# A nanobody against a DjlA N-terminal domain protein

A glutamate projecting from a helix was the most distinctive residue of this site, offering a negative charge among largely hydrophobic neighbours. It belonged to the target, a co-chaperone DjlA N-terminal domain-containing protein from the Bacteroidota/Chlorobiota group. The binder was a nanobody. Every structure and every effect on binding described here came from computation, not experiment.

Target sequence: MKTEAFQNLLLKSAISVMACDGSIDDSEIAEIRNMADNEIYFMGFDIEKPFEETLGYIKENGKNAINEYLNELNQHQLNSKQELLLIEVLIRTIESDNKIEDSEIKFLQMVKSKLSVSEETIITQFPQQMKYLIDFHNYGLHEEFTDEIEFTSDN

Starting nanobody: QVQLVESGGGSVQAGGSLRLSCAASGSISSLYIVGWFRQAPGKEREGVAALRVREGFTYYANSVKGRFTVSLDNAKNTVYLQMNSLKPEDTALYYCAANVKWSSRRRKFRDADYWGQGTQVTVSA

A model of the two together, with the target as the first chain:
Amino acid sequence: MKTEAFQNLLLKSAISVMACDGSIDDSEIAEIRNMADNEIYFMGFDIEKPFEETLGYIKENGKNAINEYLNELNQHQLNSKQELLLIEVLIRTIESDNKIEDSEIKFLQMVKSKLSVSEETIITQFPQQMKYLIDFHNYGLHEEFTDEIEFTSDN
Amino acid sequence: QVQLVESGGGSVQAGGSLRLSCAASGSISSLYIVGWFRQAPGKEREGVAALRVREGFTYYANSVKGRFTVSLDNAKNTVYLQMNSLKPEDTALYYCAANVKWSSRRRKFRDADYWGQGTQVTVSA
């Protein structure tokens, strides 16, 4: 997968996991923009158009956009290094506000279930996050993400 | 603790090439990210090129894509920046920088753990 296409996938992944906790507000949008501006894996990538497109699609389609992302993830031919970087991005996004929500863990486990790298390999790479990387609740067996997603337009 | 020492700076005419070196005092293979920043007079320091050590992924600022190449020599414990087709706007103090370990709480590459002293690159028209 070419670098820009993979960077776009990483951006979609970050937005999707942040949206999956049932809402996305202006402070969360600002956090994703800050991550895109400062994280090395977005260096040289113009995030504005793909960010607006992804956010607009999630706003219009809610959980269906999340499920489309999860289904499309199987269609990408990622190597193991790309898969581990995708997991790294999700972990960083999940932990960005010091709150780890159950919906985010469920989303992470569903993403893991679409990847070729094993849970053991992921845990070896991220041992400090073992407590939510082990799929104790079998979220990876779920066929669809069912949590509702709402945009808060009023502060 | 890691110490970073840059070398290879100098003066060159536009269209020329230079190779910067960054020697590390510790094992460079144990680092998470190594890379290059630059700062021109009156401007903010900006990222130029970076390498994720474990994965080998490289990243470049748009202004240098296709002209600059970052690479790593584990045997020499050295990071290189090959700069080709140099332009006057590439004139800056160039810094080597490194982050030692990935952390879920680290959000900014620009806040690197270790910095070199910098090496001057001057490109004349």
């Amino acid at each position: 997968m070419k670098t820009e296409a993979f960077q776009n996938l990483l951006l979609k992944s970050a937005i999707s996991v942040m949206a999956c906790d049932g809402s996305i507000d202006d402070s969360e949008i600002a956090e994703i923009r800050n991550m895109a501006d400062n994280e090395i894996y977005f260096m040289g990538f113009d995030i504005e158009k793909p960010f607006e497109e992804t956010l607009g699609y999630i706003k219009e389609n809610g959980k269906n956009a999340i499920n489309e992302y999860l289904n499309e993830l199987n269609q990408h031919q990622l190597n193991s290094k790309q898969e581990l970087l995708l997991i790294e991005v999700l972990i960083r996004t999940i932990e960005s506000d010091n709150k780890i929500e159950d919906s985010e863990i469920k989303f992470l486990q569903m993403v893991k279930s679409k990847l070729s790298v094993s849970e053991e390999t992921i845990i070896t790479q991220f041992p400090q996050q073992m407590k939510y990387l082990i799929d104790f609740h079998n979220y990876g067996l779920h066929e669809e993400f069912t949590d509702e997603i709402e945009f808060t337009s009023d502060n | 603790q890691v110490q970073l020492v840059e070398s290879g700076g100098g003066s060159v005419q536009a269209g020329g090439s230079l190779r910067l070196s960054c020697a590390a005092s510790g094992s460079i293979s144990s680092l998470y990210i190594v890379g290059w920043f630059r700062q021109a007079p009156g401007k903010e320091r900006e990222g130029v090129a970076a390498l994720r050590v474990r994965e080998g992924f490289t990243y470049y600022a748009n202004s240098v894509k296709g002209r600059f190449t970052v690479s790593l020599d584990n045997a020499k414990n050295t990071v290189y920046l090959q700069m080709n087709s140099l332009k006057p706007e590439d004139t800056a103090l160039y810094y080597c920088a490194a982050n030692v370990k990935w952390s879920s709480r680290r959000r900014k590459f620009r806040d690197a753990d270790y910095w070199g002293q910098g090496t001057q690159v001057t490109v004349s028209a």

Residues are numbered sequentially along each chain, without an antibody numbering scheme. The glutamate, the target's Glu88, was met by the binder's Tyr32, Arg52 and Trp102, drawn from CDR1, CDR2 and CDR3 respectively. Nearby, a target loop presented Ile40 to the binder's Ile33, Ala50, Tyr59 and Phe109. Each design was made by editing the incumbent, the best binder so far, and was compared with it.

## CDR3 near Arg92 and Glu95

The first design carried R107G, removing a CDR3 arginine that formed a salt bridge with the target's Glu31. By the model it was far more likely to bind, and it became the incumbent. Gly107 only grazed the target's Arg92, but the binder's Ser104 gained a backbone hydrogen bond to Arg92 and its Arg105 bonded to the backbone of Glu95, while Trp102 lost touch with Gln129. Shedding a long side chain probably let the loop settle in a way that outweighed the salt bridge.

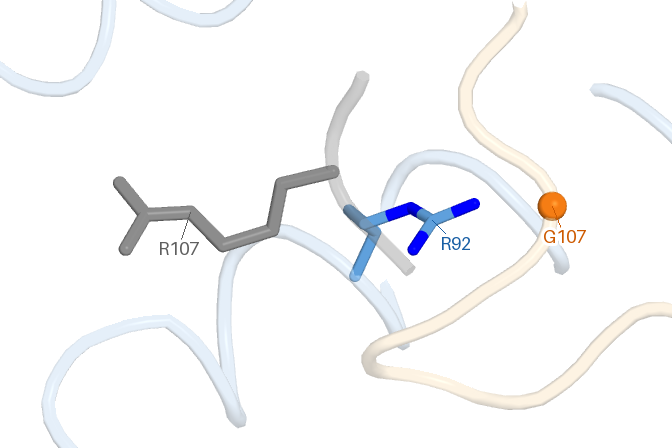
R107G near Arg92, with the old side chain in gray, the new residue in orange and the target's residues in blue. Each close-up shows one of several predicted models, with close polar atoms joined by dashes; only those that persist from model to model count as bonds in the text.

The next design combined Y32N and W102Y. Tyr32 had hydrogen-bonded to the target's Glu88, and Trp102 had lain against Glu88, Ile91, Arg92 and Phe126. The model judged binding far less likely, so both edits were dropped. No reliable pose emerged. Smaller side chains may have failed to reach the glutamate or cover the surface beside it, though neither edit could be blamed alone.

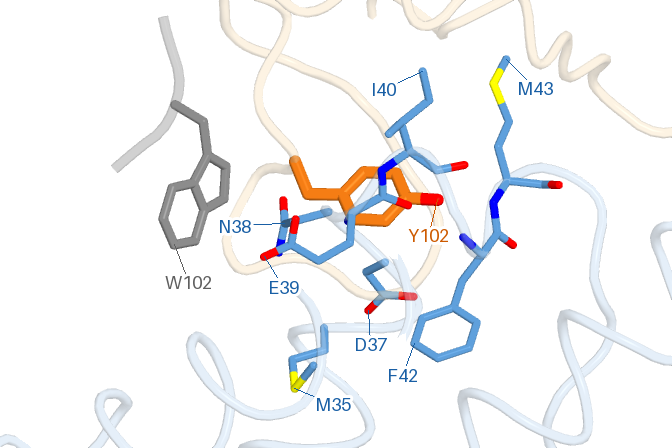
W102Y, shown with target residues including Met35, Asn38, Ile40 and Met43.

S103L and R105M were made together in CDR3. The backbone of Ser103 had bonded to the target's Arg92, and Arg105 to Asn98 and the backbone of Glu95. Predicted binding became far less likely, and the incumbent stayed. The model could not place this binder with confidence. Methionine lacks arginine's side-chain hydrogen-bond donors, and leucine may have crowded the loop.

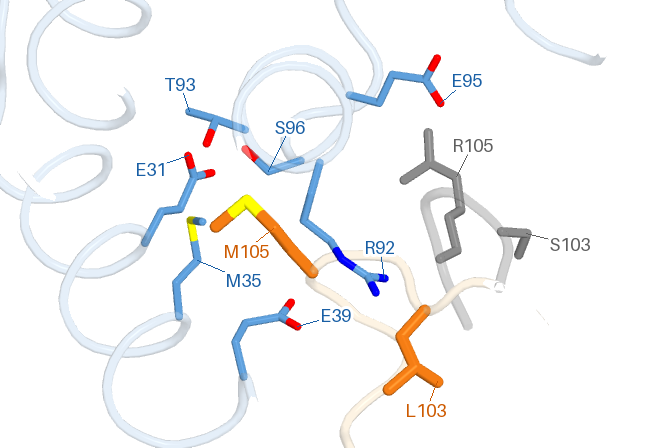
R105M and S103L, with the target's Glu31, Arg92, Glu95 and Ser96 among the residues drawn.

## The loop around Ile40 and Met43

Another design paired Y59D in CDR2 with R106N in CDR3. Tyr59 had rested on the target's Ile40, Tyr41 and Met43, while Arg106 bonded to Arg92 through its backbone. The pair was far less likely to bind, by the model, and was discarded. With no dependable pose to inspect, one plausible cause was that a short, charged aspartate suited this hydrophobic patch poorly.

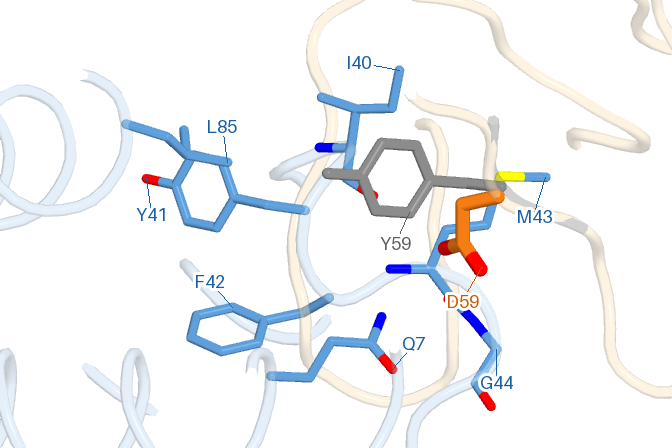
Y59D beside the target's Ile40, Tyr41, Phe42 and Met43.

F109K replaced a CDR3 phenylalanine that leaned on the target's Met43. The model rated this design far less likely to bind, and Phe109 was retained. The pose was uncertain. Exchanging a ring for a charged chain perhaps removed hydrophobic contact that nothing else in this version of the loop could supply.

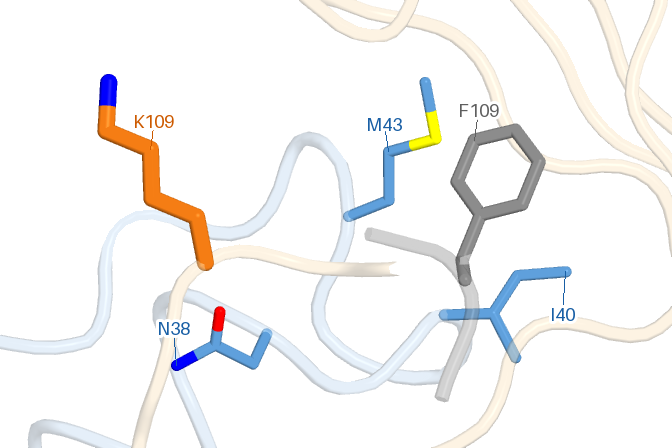
F109K with the target's Asn38, Ile40 and Met43.

## The helical face around Glu88 and Gln125

L51V, R54S and S104F came as a set. In CDR2, Leu51 had only brushed the target's Ile40, and Arg54 had hydrogen-bonded to Gln125. In CDR3, Ser104 had bonded to Arg92 and Glu95. The computed chance of binding fell sharply, leaving the incumbent in place. No convincing complex formed in the model. Serine may have been too short to reach Gln125, or phenylalanine too bulky for a polar niche.

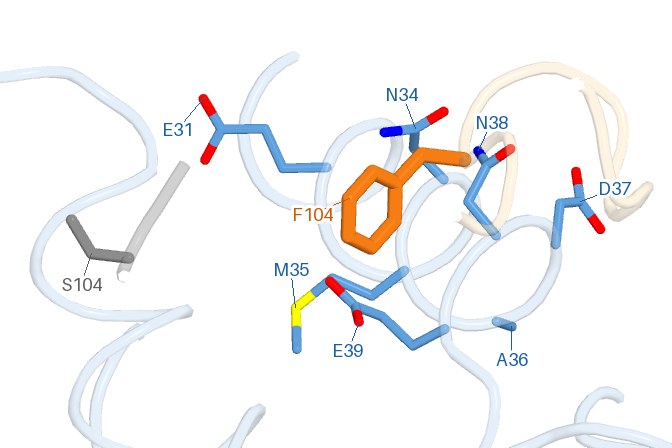
S104F, shown with the target's Glu31 and the stretch from Asn34 to Glu39.

The following design carried R52V, W102H and R110N. Arg52 had touched the target's Ile40 and formed a salt bridge with Glu88, Trp102 had covered the patch around Ile91 and Phe126, and Arg110 had bonded to Asn38 and the backbone of Asp37. Binding was far less likely in the model, and none of these edits was kept. The binder had no trustworthy placement. Losing charge pairing, aromatic surface and reach at once could explain the result, but their shares were unknown.

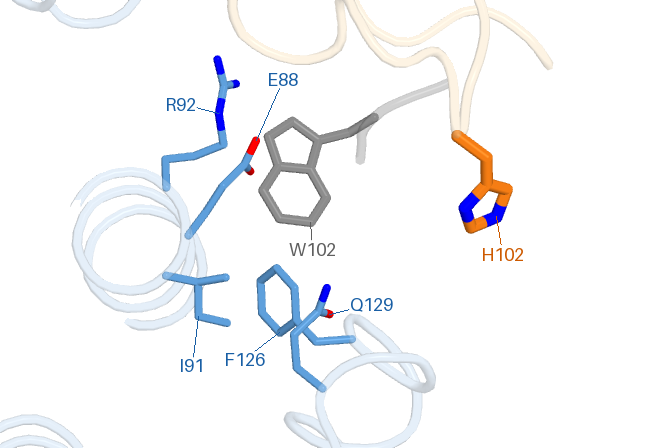
W102H against the target's Glu88, Ile91, Arg92, Phe126 and Gln129.

Y32F removed only the hydroxyl from the CDR1 tyrosine that lay against the target's Glu88 and hydrogen-bonded to it. This design was less likely to bind, by the model, so tyrosine stayed. Phe32 hardly reached the glutamate. The binder's Trp102 gained a hydrogen bond to the target's Tyr41, but Arg105 and Arg106 lost theirs to Glu95 and Arg92. The hydroxyl appeared to matter, as expected of a donor facing a carboxylate.

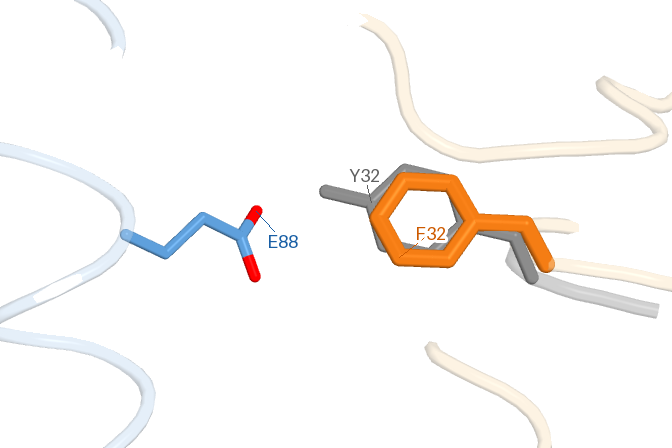
Y32F beside the target's Glu88.

L51F and E55Y introduced aromatic rings into CDR2. Leu51 had made marginal contact with the target's Ile40, while Glu55 had rested on Lys81, close to the like charge of Glu88. The model found the result far less likely to bind, and it was set aside. Its pose was unresolved. Any relief of charge repulsion may have been outweighed by added bulk or by the loss of an acid near Lys81.

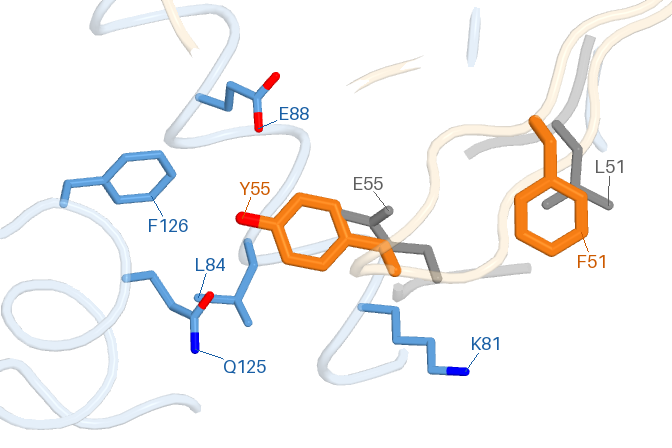
E55Y and L51F, with the target's Lys81, Leu84, Glu88, Gln125 and Phe126.

## CDR3 between Arg92 and Asn38

S103N and G107S altered a serine whose backbone bonded to the target's Arg92 and a glycine that grazed the same residue. Together they made binding more likely, by the model, and this design became the incumbent. Ser107 now lay against the target's Glu39, while Asn103 scarcely touched Arg92. The binder's Ser104 and Arg106 lost their backbone bonds to Arg92, and Arg105 lost its bond to Glu95. These contacts did not readily explain the gain, and neither edit could be credited separately.

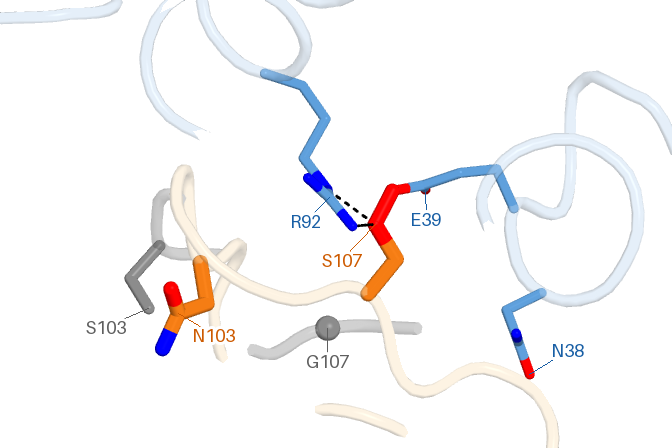
G107S and S103N near the target's Asn38, Glu39 and Arg92.

F109K was then made in this new background, where Phe109 touched the target's Met43 and shared a backbone-to-backbone hydrogen bond with Asn38. The design was far less likely to bind, according to the model, and was not carried forward. It yielded no reliable pose, again suggesting that the ring gave support which lysine alone could not replace.

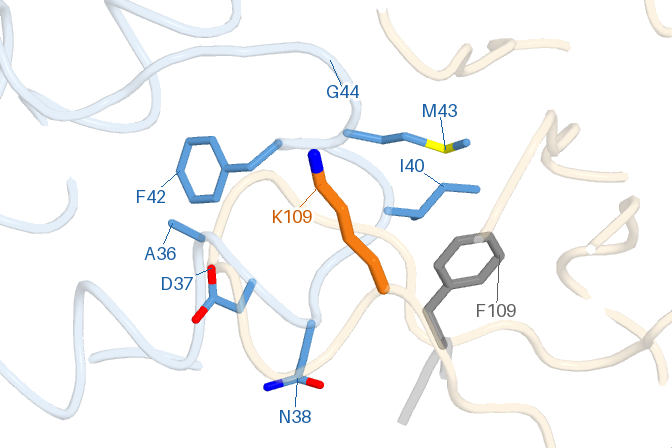
F109K with target residues including Asp37, Asn38, Ile40 and Met43.

K108F changed the neighbouring lysine, which had no persistent contact with the target. The model considered binding less likely, and the incumbent stood. Phe108 found no stable partner either. The binder's Trp102 gained a hydrogen bond to Glu88, Ser104 regained its bond to Arg92, and Phe109 met Asn38, but Arg110 lost its bond to the backbone of Asp37. An unpartnered hydrophobic ring may have been a liability, though the mixed changes left the cause unclear.

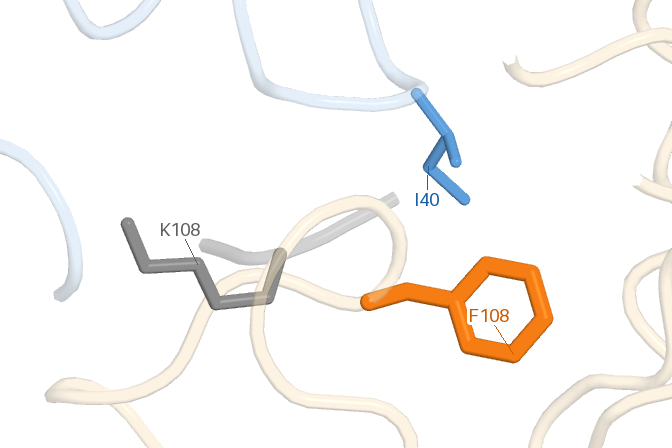
K108F near the target's Ile40.

## CDR2 beside Lys81

E55D was combined with F109N. Glu55 had lain against the target's Lys81 and bonded to it through the backbone, and Phe109 had contacted Asn38 and Met43. By the model, binding was far less likely, and both edits were rejected. No pose could be trusted. Aspartate kept the charge but shortened the reach, while asparagine gave up the ring at Met43; either might have been responsible.

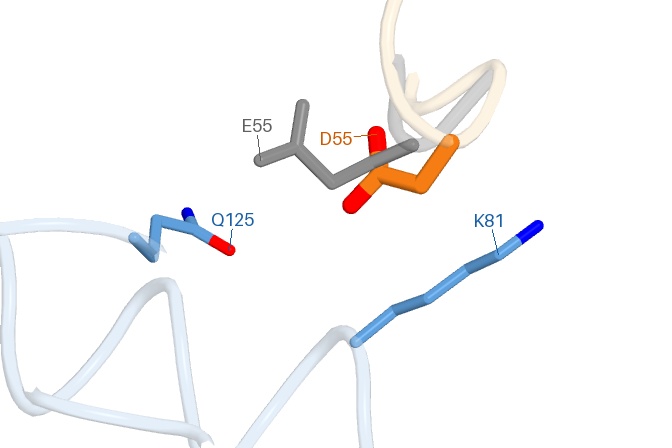
E55D beside the target's Lys81 and Gln125.

R52Q and E55V neutralized the arginine paired with the target's Glu88 and the glutamate resting on Lys81. This design, too, came out far less likely to bind in the model, leaving the incumbent unchanged. Its placement was uncertain. Glutamine can donate hydrogen bonds but cannot form a salt bridge, a plausible cost, although the valine could also have contributed.

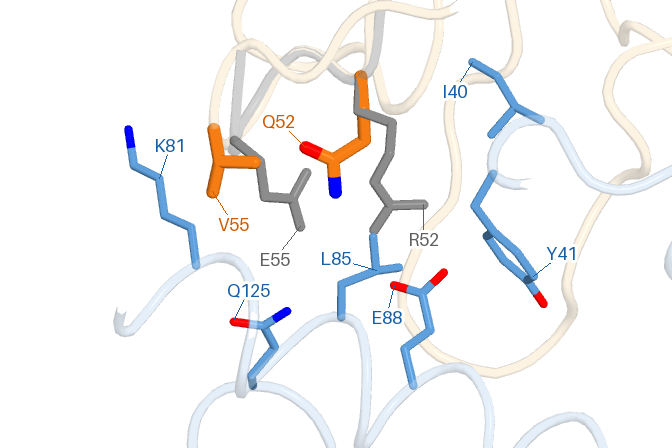
E55V and R52Q with target residues including Ile40, Lys81, Leu85 and Glu88.

## CDR3 along Ala36 to Met43

S107G, K108F and F109K rewrote a continuous stretch of CDR3. Ser107 had touched the target's Glu39, Lys108 had lacked a steady partner, and Phe109 had contacted Asn38 and Met43. The model made this design more likely to bind, and it became the incumbent.

Gly107 now formed a backbone-to-backbone hydrogen bond with the target's Ile40, and Phe108 lay against that isoleucine. Lys109 stretched along Asp37, Asn38, Glu39 and Met43, keeping the backbone bond to Asn38 and adding a hydrogen bond to the backbone of Ala36. The binder's Trp102 regained Gln129, and both it and Ser104 made backbone bonds to Arg92, while Ser104 and Arg105 lost bonds to Glu95 and Asn98, respectively.

K108F and F109K had each lowered predicted binding when made alone, so the edits apparently depended on their context. Phe108 may have taken over the hydrophobic role, freeing lysine to follow an acidic stretch, with glycine allowing the backbone to adjust.

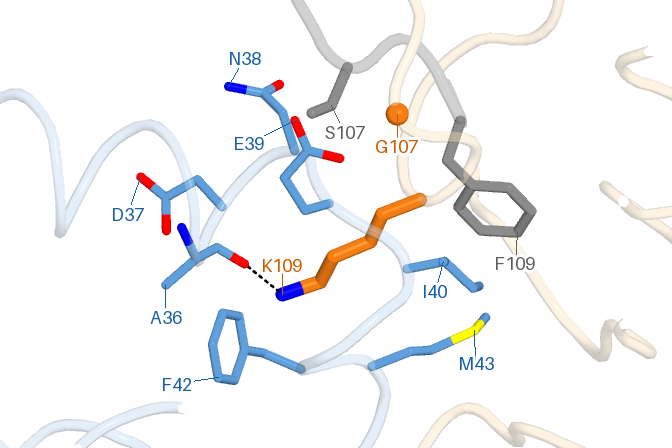
F109K and S107G along the target's Ala36 to Ile40, with Phe42 and Met43.

## What the target asked of a binder

That last design was the best overall, differing from the start by S103N, R107G, K108F and F109K. By the model it was far more likely to bind than the starting nanobody, and its predicted interface was confident.

Final nanobody: QVQLVESGGGSVQAGGSLRLSCAASGSISSLYIVGWFRQAPGKEREGVAALRVREGFTYYANSVKGRFTVSLDNAKNTVYLQMNSLKPEDTALYYCAANVKWNSRRGFKRDADYWGQGTQVTVSA

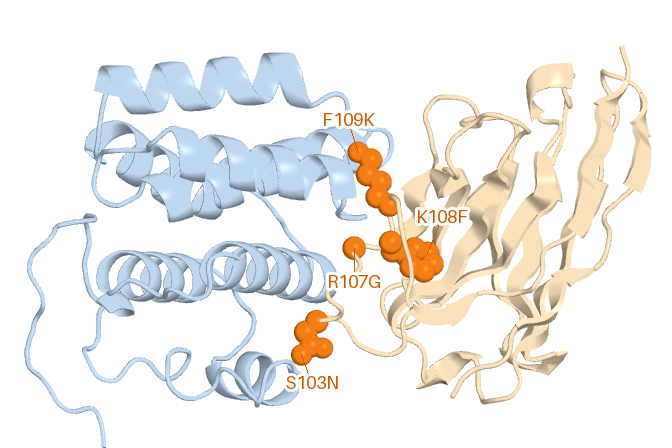
The final complex, with the target in pale blue, the binder in pale orange and the side chains that differ from the start as orange spheres.

The predictions favored polar partners for the target's Glu88: a hydroxyl from Tyr32 and a positive charge from Arg52. They also favored broad aromatic cover, with Trp102 over Ile91, Arg92 and Phe126, and Tyr59 over Ile40, Tyr41 and Met43. Evidence for Arg52, Trp102 and Tyr59 came only from combined edits, as did that for keeping Glu55 beside Lys81. Phe57 rested on Lys81, Gln82 and Leu85 but was never varied.

In CDR3, the model preferred a small residue at 107 and, in the best design, Phe108 against Ile40 with Lys109 along the acidic stretch. It disfavored arginine at 107, stripping the hydroxyl from Tyr32, and removing the ring at 109 or adding one at 108 in isolation. These neighbouring positions were best judged as a unit.